The binder covered a largely greasy surface on APE_0207, a UPF0148 protein from Aeropyrum pernix. Part of that surface was a helix displaying methionines and other nonpolar side chains, with charged residues along its edge. Beside it, loops offered more nonpolar patches and exposed backbone groups able to form hydrogen bonds.

The target sequence: MGGEGPGSDDIVKKMAQLMMQGAVMLDKTCPADGLPLFKLKTGDVVCPVHGKVVIVASDEEARDVEVEEIIREVRYRAARNVMKGLEEDNVDTVSKWLGVLETAERILAIRRGSRQGQGSVRGEGRESK

The starting design, a four-helix minibinder of 88 residues: NNEHAIRIKSKAQLERGRRFRESFSDKDYAQGLDFFMEAKKLAFKIAGKSRAERIREFKNLEKKFKRAKTAGGELGAKVARAMREELQ

Co-folded model of the target and the binder:
């Protein structure tokens, strides 16, 4: 076999680290690689290779998680572009990306409120530009 | 009724995991997993002992797993060695 696969020692070291930190090795294995899954004290479930994994109850829940992940990425990129606009003293760029950032935050807040079943949108959130 | 879905966030990490898994036969991989369970049980059993005693126990476990003379035994031995190195 030409050389071992990339990161095999890293995988072994990660498993050892998890075991020594007291993570609970689950009977369930990662469907992608068959490695044992570990439950951390935080409640997070991790694969030694893939890191934190999300176990969801349904395909609908999986899609909801995926959408929220996309919006969080938009939030991150918008913030970076605001900083670029500031470095260039470009008020139009800053204004546009602040708007995107606000929209992303609003979407995430609405989805969080819907999951909690509150439904009450206190009615703040005046004025977007 | 769905099985729990596990979301994998990185395509590169998915490929890394698949290549790792494919480097072992099913038999050797299953043996390695059994050795992982044994290593975990030992780590828990000796958690209250001195560092020197724990190092010796993991060193002995590494030797035990190598006696299998299989790829699964080598995998288990590497885990036991890494656990010892966490103490050093």
């Amino acid at each position: 076999m030409g050389g071992e696969g990339p990161g095999s020692d890293d995988i072994v070291k990660k498993m050892a680290q998890l075991m020594m930190q007291g993570a609970v090795m689950l009977d369930k294995t990662c469907p992608a690689d068959g490695l044992p899954l570990f439950k951390l004290k935080t409640g997070d479930v991790v694969c030694p290779v893939h890191g934190k994994v999300v176990i969801v109850a349904s395909d609908e829940e999986a899609r909801d998680v995926e959408v929220e992940e996309i919006i969080r990425e938009v939030r991150y990129r918008a913030a970076r572009n605001v900083m670029k606009g500031l470095e260039e003293d470009n008020v139009d760029t800053v204004s546009k990306w602040l708007g995107v950032l606000e929209t992303a935050e609003r979407i995430l807040a609405i989805r969080r409120g819907s999951r909690q079943g509150q439904g009450s949108v206190r009615g703040e959130g005046r004025e977007s530009k | 009724n769905n099985e729990h879905a596990i979301r994998i966030k990185s395509k590169a990490q998915l490929e890394r995991g698949r290549r790792f898994r494919e480097s072992f036969s099913d038999k050797d991989y299953a043996q390695g997993l059994d050795f992982f369970m044994e290593a975990k049980k030992l780590a828990f059993k000796i958690a209250g002992k001195s560092r020197a005693e724990r190092i010796r126990e993991f060193k002995n476990l590494e030797k035990k797993f190598k006696r299998a003379k299989t790829a699964g035994g080598e995998l288990g031995a590497k885990v036991a060695r890494a656990m010892r190195e966490e103490l050093q």

The binder's first two helices lay across the target's loops and reached its helix, while the fourth ran along that helix. Each round made one or two swaps in the running best, beginning with this design. All structures and binding effects here were computed rather than measured, so read them as predictions.

## Round 1: His4Tyr

Under His4Tyr, the binder's predicted affinity did not move. Near the start of the first helix, histidine had rested against target Ile55. In a shifted pose, tyrosine lay against target Val56 and Ser58 and hydrogen-bonded to their backbones and to Asp59, while binder Lys40 left target Met25. The new bonds brought no net advantage, and the starting design remained the running best.

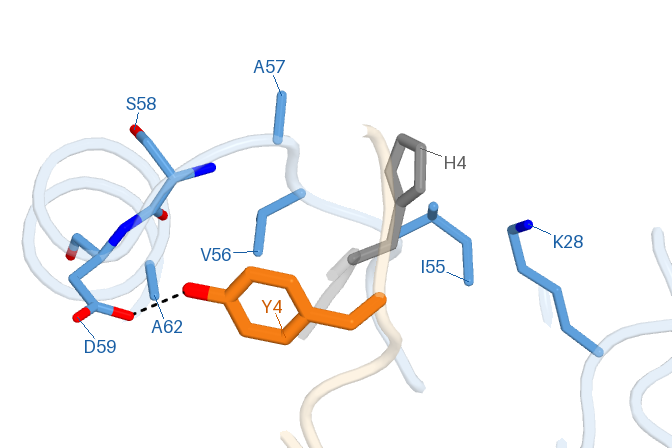
His4Tyr near target Ile55, Val56, Ser58 and Asp59, with the old side chain in gray, the new one in orange and target residues in blue. Throughout, dashed lines are the polar contacts of just the one model drawn; some don't hold up in repeat predictions, and the text doesn't count them.

## Round 2: Ile6Lys and Arg7Ser

The modeled complex suggested that Ile6Lys with Arg7Ser, versus the running best, did not change binding. In the first helix, Ile6 had touched target Pro31 and Val53, and Arg7 had only grazed the target. Neither replacement held a steady contact, though the pose shifted and contacts formed farther along the helix. The pair was not kept.

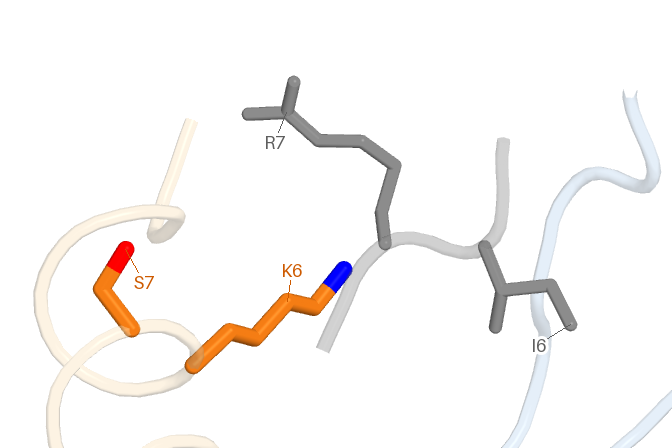
Ile6Lys and Arg7Ser, with the old binder laid onto the new pose and no target residue close enough to draw.

## Round 3: Gln13Ile

With Gln13Ile, the predicted association seemed to hold. This first-helix position traded a backbone hydrogen bond to target His50 for nonpolar contact with target Val49. The pose also shifted, separating binder Val79 from target Val12. Gains and losses may have canceled, and the swap was set aside.

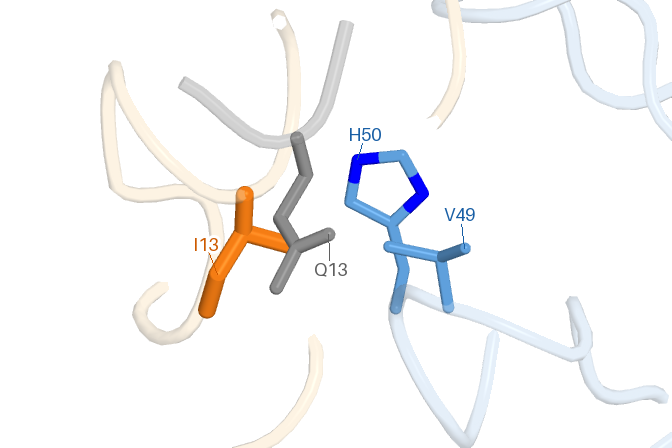
Gln13Ile beside target Val49 and His50.

## Round 4: His4Phe and Arg7His

When His4Phe and Arg7His were introduced into the running best, predicted binding was left essentially unchanged. Position 4 lost target Ile55, while the new His7 settled against target His50 and hydrogen-bonded to target Glu69. As the binder moved, its second helix gave up contacts with target Met25, Gly34 and Pro36, possibly offsetting that gain. Neither swap went forward.

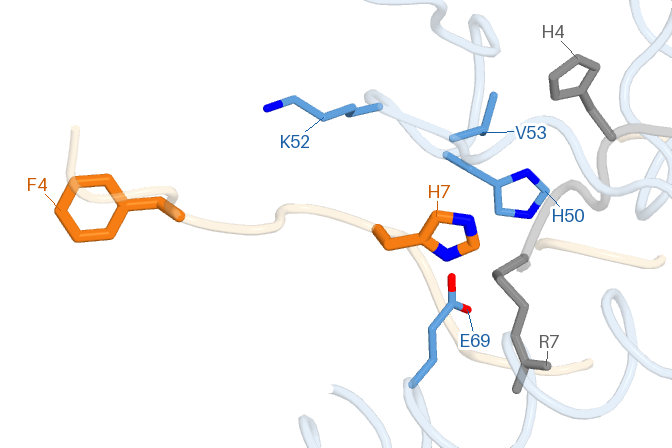
Arg7His and His4Phe with target His50, Lys52, Val53 and Glu69, the old binder laid onto the new pose.

## Round 5: Arg21His

Under Arg21His, predicted affinity moved downward. The arginine, late in the first helix, had leaned on target Asp33, where a long, positive side chain suited an acidic neighbor. Histidine is shorter and mostly neutral, which may explain the loss, but this variant could not be placed reliably enough to read its contacts. Arginine stayed.

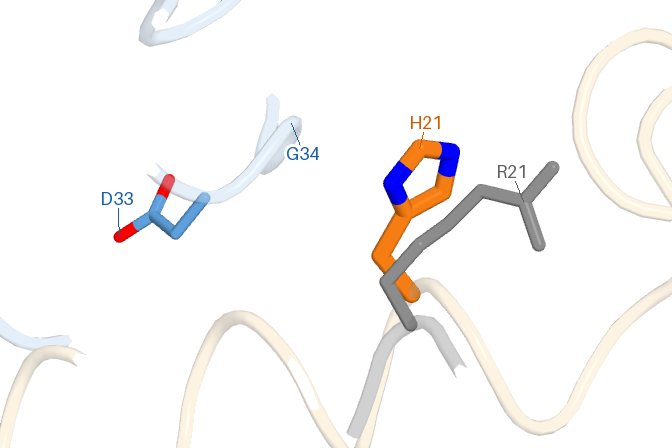
Arg21His near target Asp33 and Gly34.

## Round 6: Ala82Phe

The modeled complex suggested that Ala82Phe tightened binding relative to the running best. This fourth-helix alanine had reached only target Lys13, whereas phenylalanine spread across Asp9, Val12 and Lys13 on the target helix. The ring plausibly helped by covering the valine and the carbon portions of its charged neighbors, although contacts also changed elsewhere. This variant became the running best.

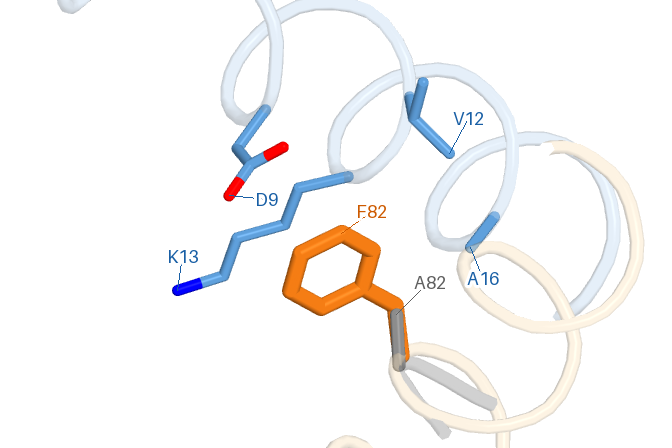
Ala82Phe with target Asp9, Val12, Lys13 and Ala16.

## Round 7: Gln13Ala and Lys40Asn

With Gln13Ala and Lys40Asn, the predicted association seemed to improve greatly. In the first helix, alanine kept glutamine's contact with target Val49 but lost its hydrogen bond to that residue's backbone. In the second helix, Lys40 had touched only target Met19. Asparagine retained that contact, added target Met25 and hydrogen-bonded to the backbone of target Ala23 and Met25. Nearby, binder Phe44 settled onto target Ala23 and Val24, and binder Leu33 reached target Met25.

Asparagine's short amide can both donate and accept hydrogen bonds, a good match for exposed loop backbone, and it may have let the helix sit closer. Neither swap was tested alone, however, so the credit belonged to the pair. Both joined Phe82 in the running best.

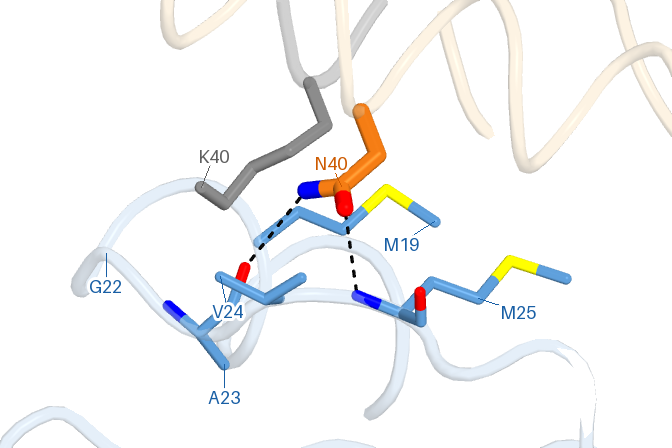
Lys40Asn with target Met19 and the loop from Gly22 to Met25.

## Round 8: Lys9Arg

When Lys9Arg entered the running best, computed binding stayed essentially the same. The first-helix lysine had lain against target His50, and arginine hydrogen-bonded to that residue's backbone instead. Exchanging one long, positive side chain for another altered the kind of contact without evident benefit, so lysine stayed.

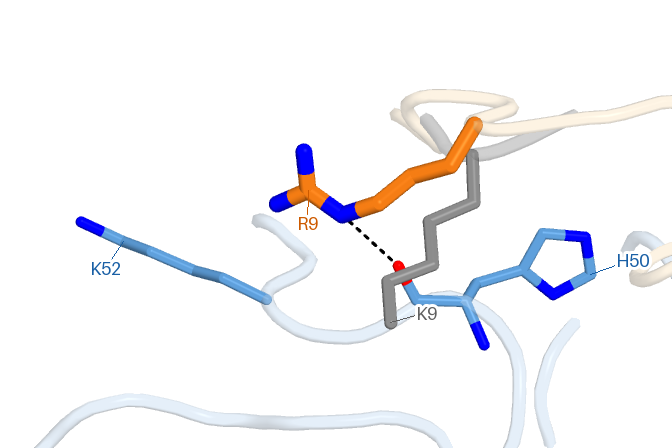
Lys9Arg near target His50 and Lys52, with the old binder laid onto the new pose.

## Round 9: Lys9His

Under Lys9His, expected affinity held level. The shorter histidine only brushed target His50 and Lys52, loosening the contact that lysine had made with the former. With lysine, arginine and histidine all faring alike, this position appeared to contribute little. The running best was unchanged.

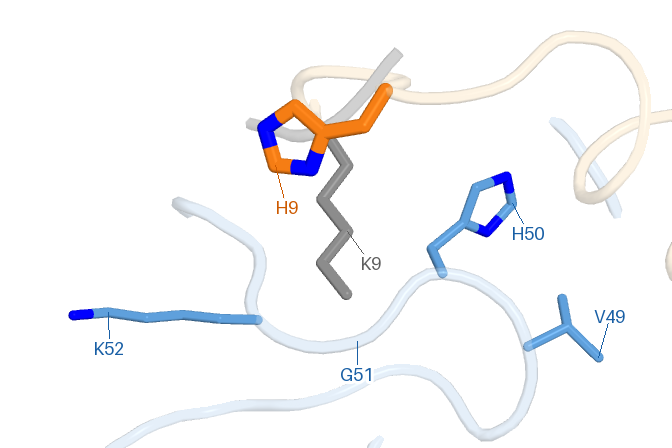
Lys9His beside the target stretch from Val49 to Lys52.

## Round 10: Arg7Met and Met83Phe

The modeled complex suggested that Arg7Met with Met83Phe loosened binding sharply versus the running best. Position 7 merely skimmed the target before and after. In the fourth helix, Met83 had nestled among target Ala16, Met19 and Met20, and phenylalanine kept the methionines but lost the alanine. Binder Tyr29, Leu33 and Asn40 also lost contacts.

A rigid ring may have fitted poorly where flexible methionine could bend, disturbing the second helix too. That remained an inference because the swaps came together, and both were dropped.

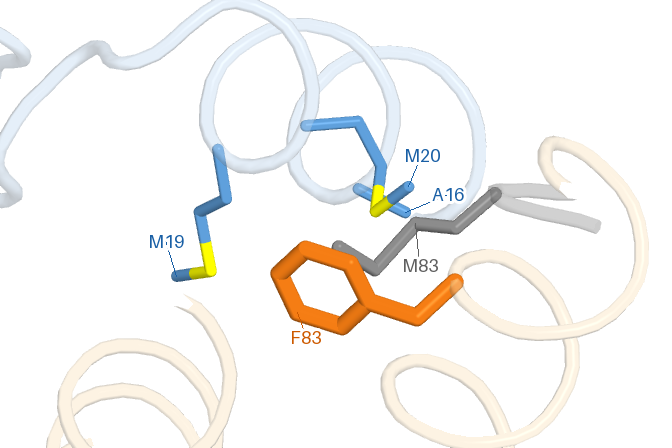
Met83Phe among target Ala16, Met19 and Met20.

## Round 11: Ile6Tyr

With Ile6Tyr, the modeled association seemed to hold steady. Isoleucine was by now only grazing the target. Tyrosine reached target Val54, Val65 and Glu69, paired its backbone with that of Val54, and hydrogen-bonded to target Arg72. Meanwhile, binder Phe36 lost target Met19, and the fourth helix lost packing against target Asp9. The new grip may simply have replaced contacts elsewhere, and it was not kept.

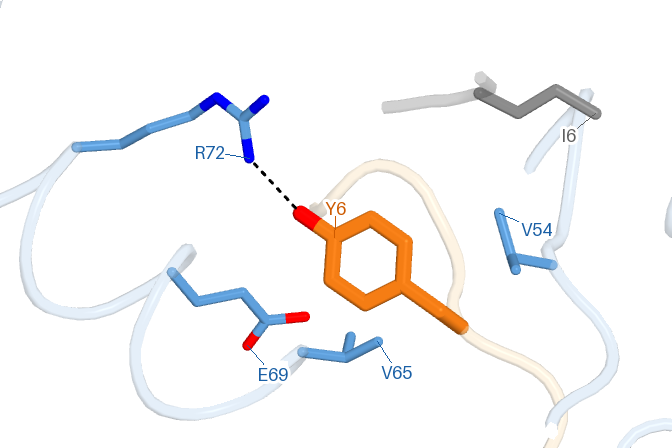
Ile6Tyr with target Val54, Val65, Glu69 and Arg72, the old binder laid onto the new pose.

## Round 12: Tyr29Phe and Phe36Met

When Tyr29Phe and Phe36Met were introduced into the second helix, predicted binding was essentially unaffected. Without its hydroxyl, position 29 lost the hydrogen bond to the backbone of target Gly34 and rested on target Leu35. Methionine at 36 kept target Met15 and Met25 but let go of Met19. Both replacements were nonpolar, which probably helped this greasy surface tolerate them. Neither was retained.

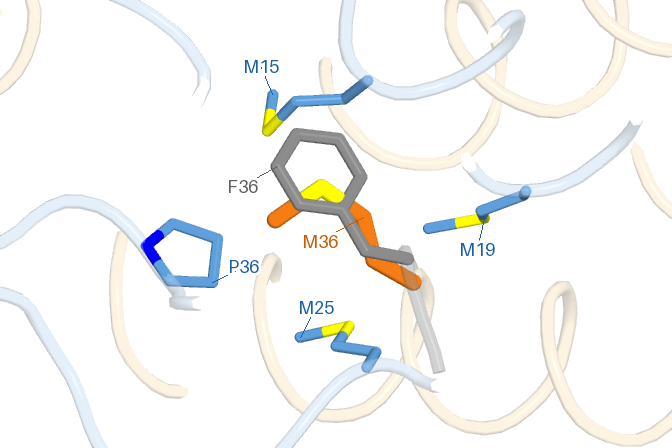
Phe36Met with target Met15, Met19, Met25 and Pro36.

## Round 13: Met37Lys and Phe82Ala

Under Met37Lys and Phe82Ala, computed affinity stayed where it was. In the second helix, lysine preserved methionine's contact with target Met25 and added a salt bridge to target Asp27, as suits a carbon chain with a charged tip. Alanine at 82 gave up most of the ring's contact with the target helix. The effects could have canceled, or both could have been small. The running best stood.

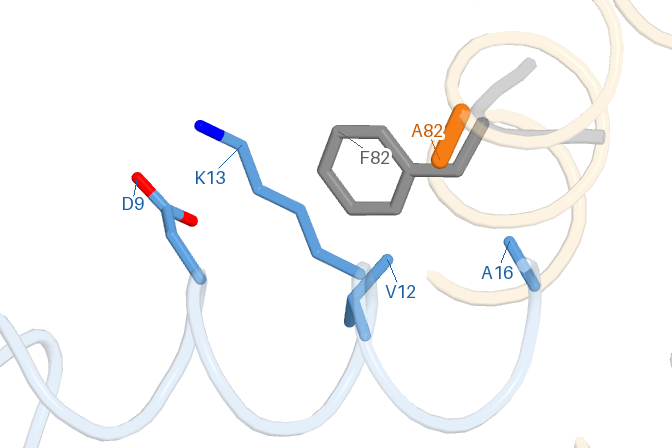
Phe82Ala opposite target Asp9, Val12, Lys13 and Ala16.

## Round 14: Leu14His

The modeled complex suggested that Leu14His bound about as well as the running best. The first-helix leucine had touched target Ala32, Asp33 and His50, and histidine kept only Ala32. Binder Glu3 gained backbone hydrogen bonds with target Val56 and Ala57, though whether these compensated was unclear. Leucine stayed.

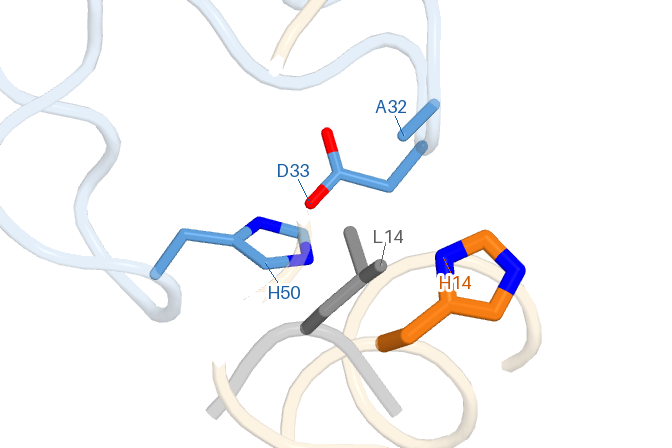
Leu14His near target Ala32, Asp33 and His50.

## Round 15: Ile8Leu and Leu33Phe

With Ile8Leu and Leu33Phe, the predicted association seemed unaltered. Position 8 went from brushing target His50 to having no lasting contact. In the second helix, phenylalanine kept leucine's partners, target Met25 and Pro36, and extended to Asp27 and Thr29. Binder Arg18, Tyr29 and Phe36 lost contacts, however, so the wider coverage may have come at a price. The pair was left behind.

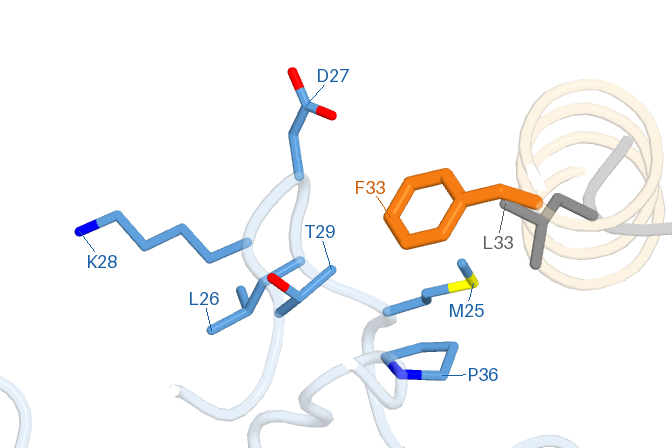
Leu33Phe with the target loop from Met25 to Thr29 and target Pro36.

## Round 16: Gly17Phe and Phe20Asn

When Gly17Phe and Phe20Asn were introduced into the running best, predicted binding was weakened. Together they moved an aromatic ring about one turn back along the first helix. Phe20 had sat among target Ser8, Ile11, Val12 and Leu35, where asparagine found no stable partner. The ring at 17, replacing a glycine that scarcely met the target, recovered only Ile11 and Leu35.

The pose shifted as well. Losing the original ring, crowding the glycine site or both could have been responsible, and neither swap was kept.

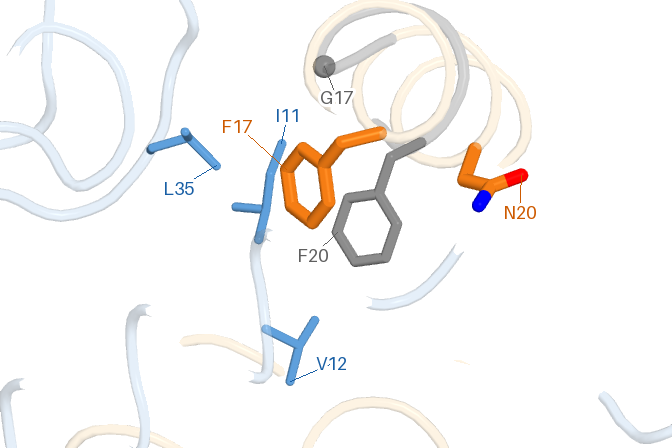
Phe20Asn and Gly17Phe with target Ile11, Val12 and Leu35, the old binder laid onto the new pose.

## Round 17: Ile6Lys

Under Ile6Lys, predicted affinity edged slightly upward. Isoleucine had only skimmed target Lys52, Val53 and Val54, and lysine made no steady contact, so the contacts did not explain the gain. The same swap had brought no benefit alongside Arg7Ser in the starting design, suggesting a small effect dependent on context. This time it entered the running best.

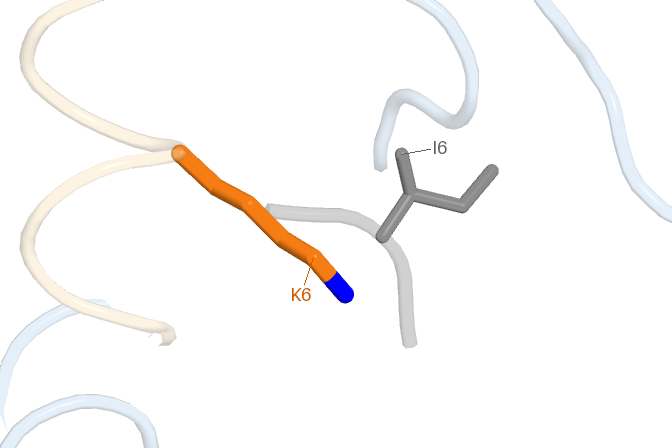
Ile6Lys, with the old binder laid onto the new pose and no target residue near enough to show.

## Round 18: Asn1Gln and Phe82Ala

The modeled complex suggested that Asn1Gln with Phe82Ala left binding level with the running best. At the binder's tip, glutamine lost asparagine's backbone hydrogen bond to target Tyr76, while alanine at 82 again hardly reached the target helix. Binder Glu3 gained salt bridges with target Arg72 and Arg75, which may or may not have mattered. Neither swap was adopted.

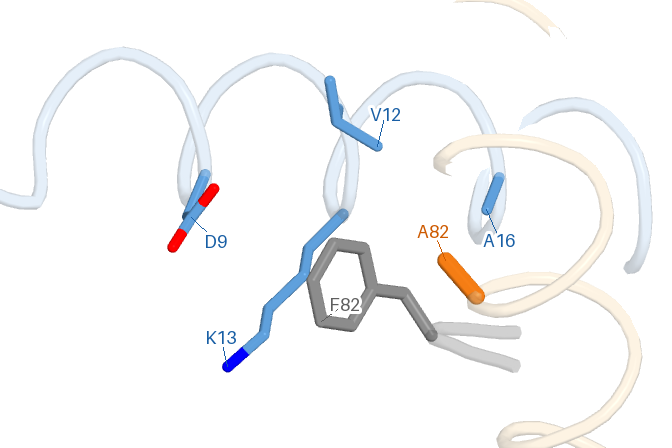
Phe82Ala beside target Asp9, Val12, Lys13 and Ala16.

## Round 19: Phe82Ala

With Phe82Ala alone, the predicted association seemed to hold. The ring's packing against target Asp9, Val12 and Lys13 largely vanished, as did the salt bridge from binder Lys78 to target Asp9, while binder Phe24 reached target Gly2 and Gly3. The ring that had helped in round 6 thus appeared dispensable, perhaps because the swaps kept since then had secured the binder elsewhere. With no gain from its removal, Phe82 stayed.

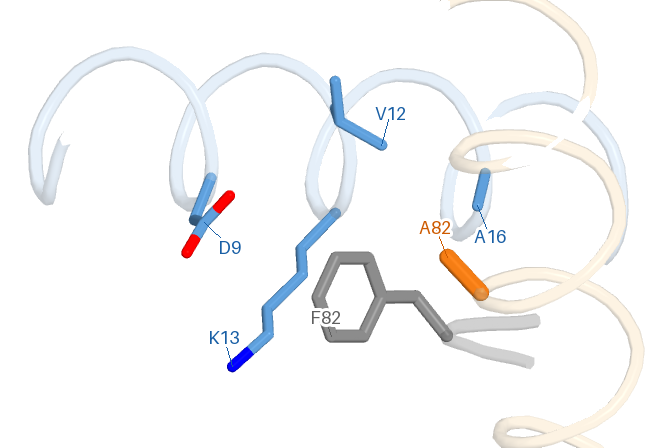
Phe82Ala facing target Asp9, Val12, Lys13 and Ala16.

## The final design

The best design overall came from round 17 and carried Ile6Lys, Gln13Ala, Lys40Asn and Ala82Phe. It was predicted to bind far better than the start, with a confidently modeled interface.

Its sequence: NNEHAKRIKSKAALERGRRFRESFSDKDYAQGLDFFMEANKLAFKIAGKSRAERIREFKNLEKKFKRAKTAGGELGAKVARFMREELQ

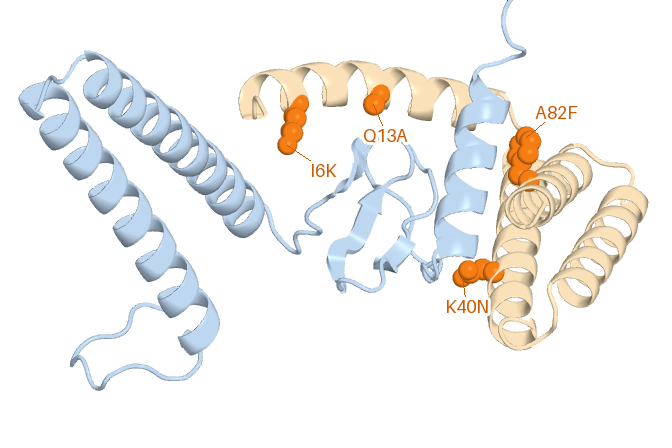
The whole final complex, with the target in pale blue, the binder in pale orange and the side chains that differ from the start as orange spheres.

## What this target wanted

The predictions favored a broad nonpolar face with a few well-placed polar groups. Binder Leu33, Phe36, Met37 and Phe44 covered the region around target Met25, while binder Val79, Met83 and Leu87 followed the target helix and binder Phe20 bridged that helix and target Leu35. The largest gain came from pairing a small alanine at binder position 13 with an asparagine at 40 that bonded to the target's loop backbone. Phenylalanine at 82 helped early but later seemed optional, and lysine at 6 offered a slight, unexplained edge.

The predictions also favored keeping the binder's long, positive Arg21 beside target Asp33, its flexible Met83, and its aromatic Phe20 with tiny Gly17 nearby. The changes to avoid were histidine at 21, a rigid ring at 83 and moving the ring from 20 to 17, although the last two lessons rested on paired swaps. Extra contacts near the binder's N-terminus brought no predicted gain, so the priority appeared to be a close fit to the target's methionine-rich helix and the loop backbone beside it.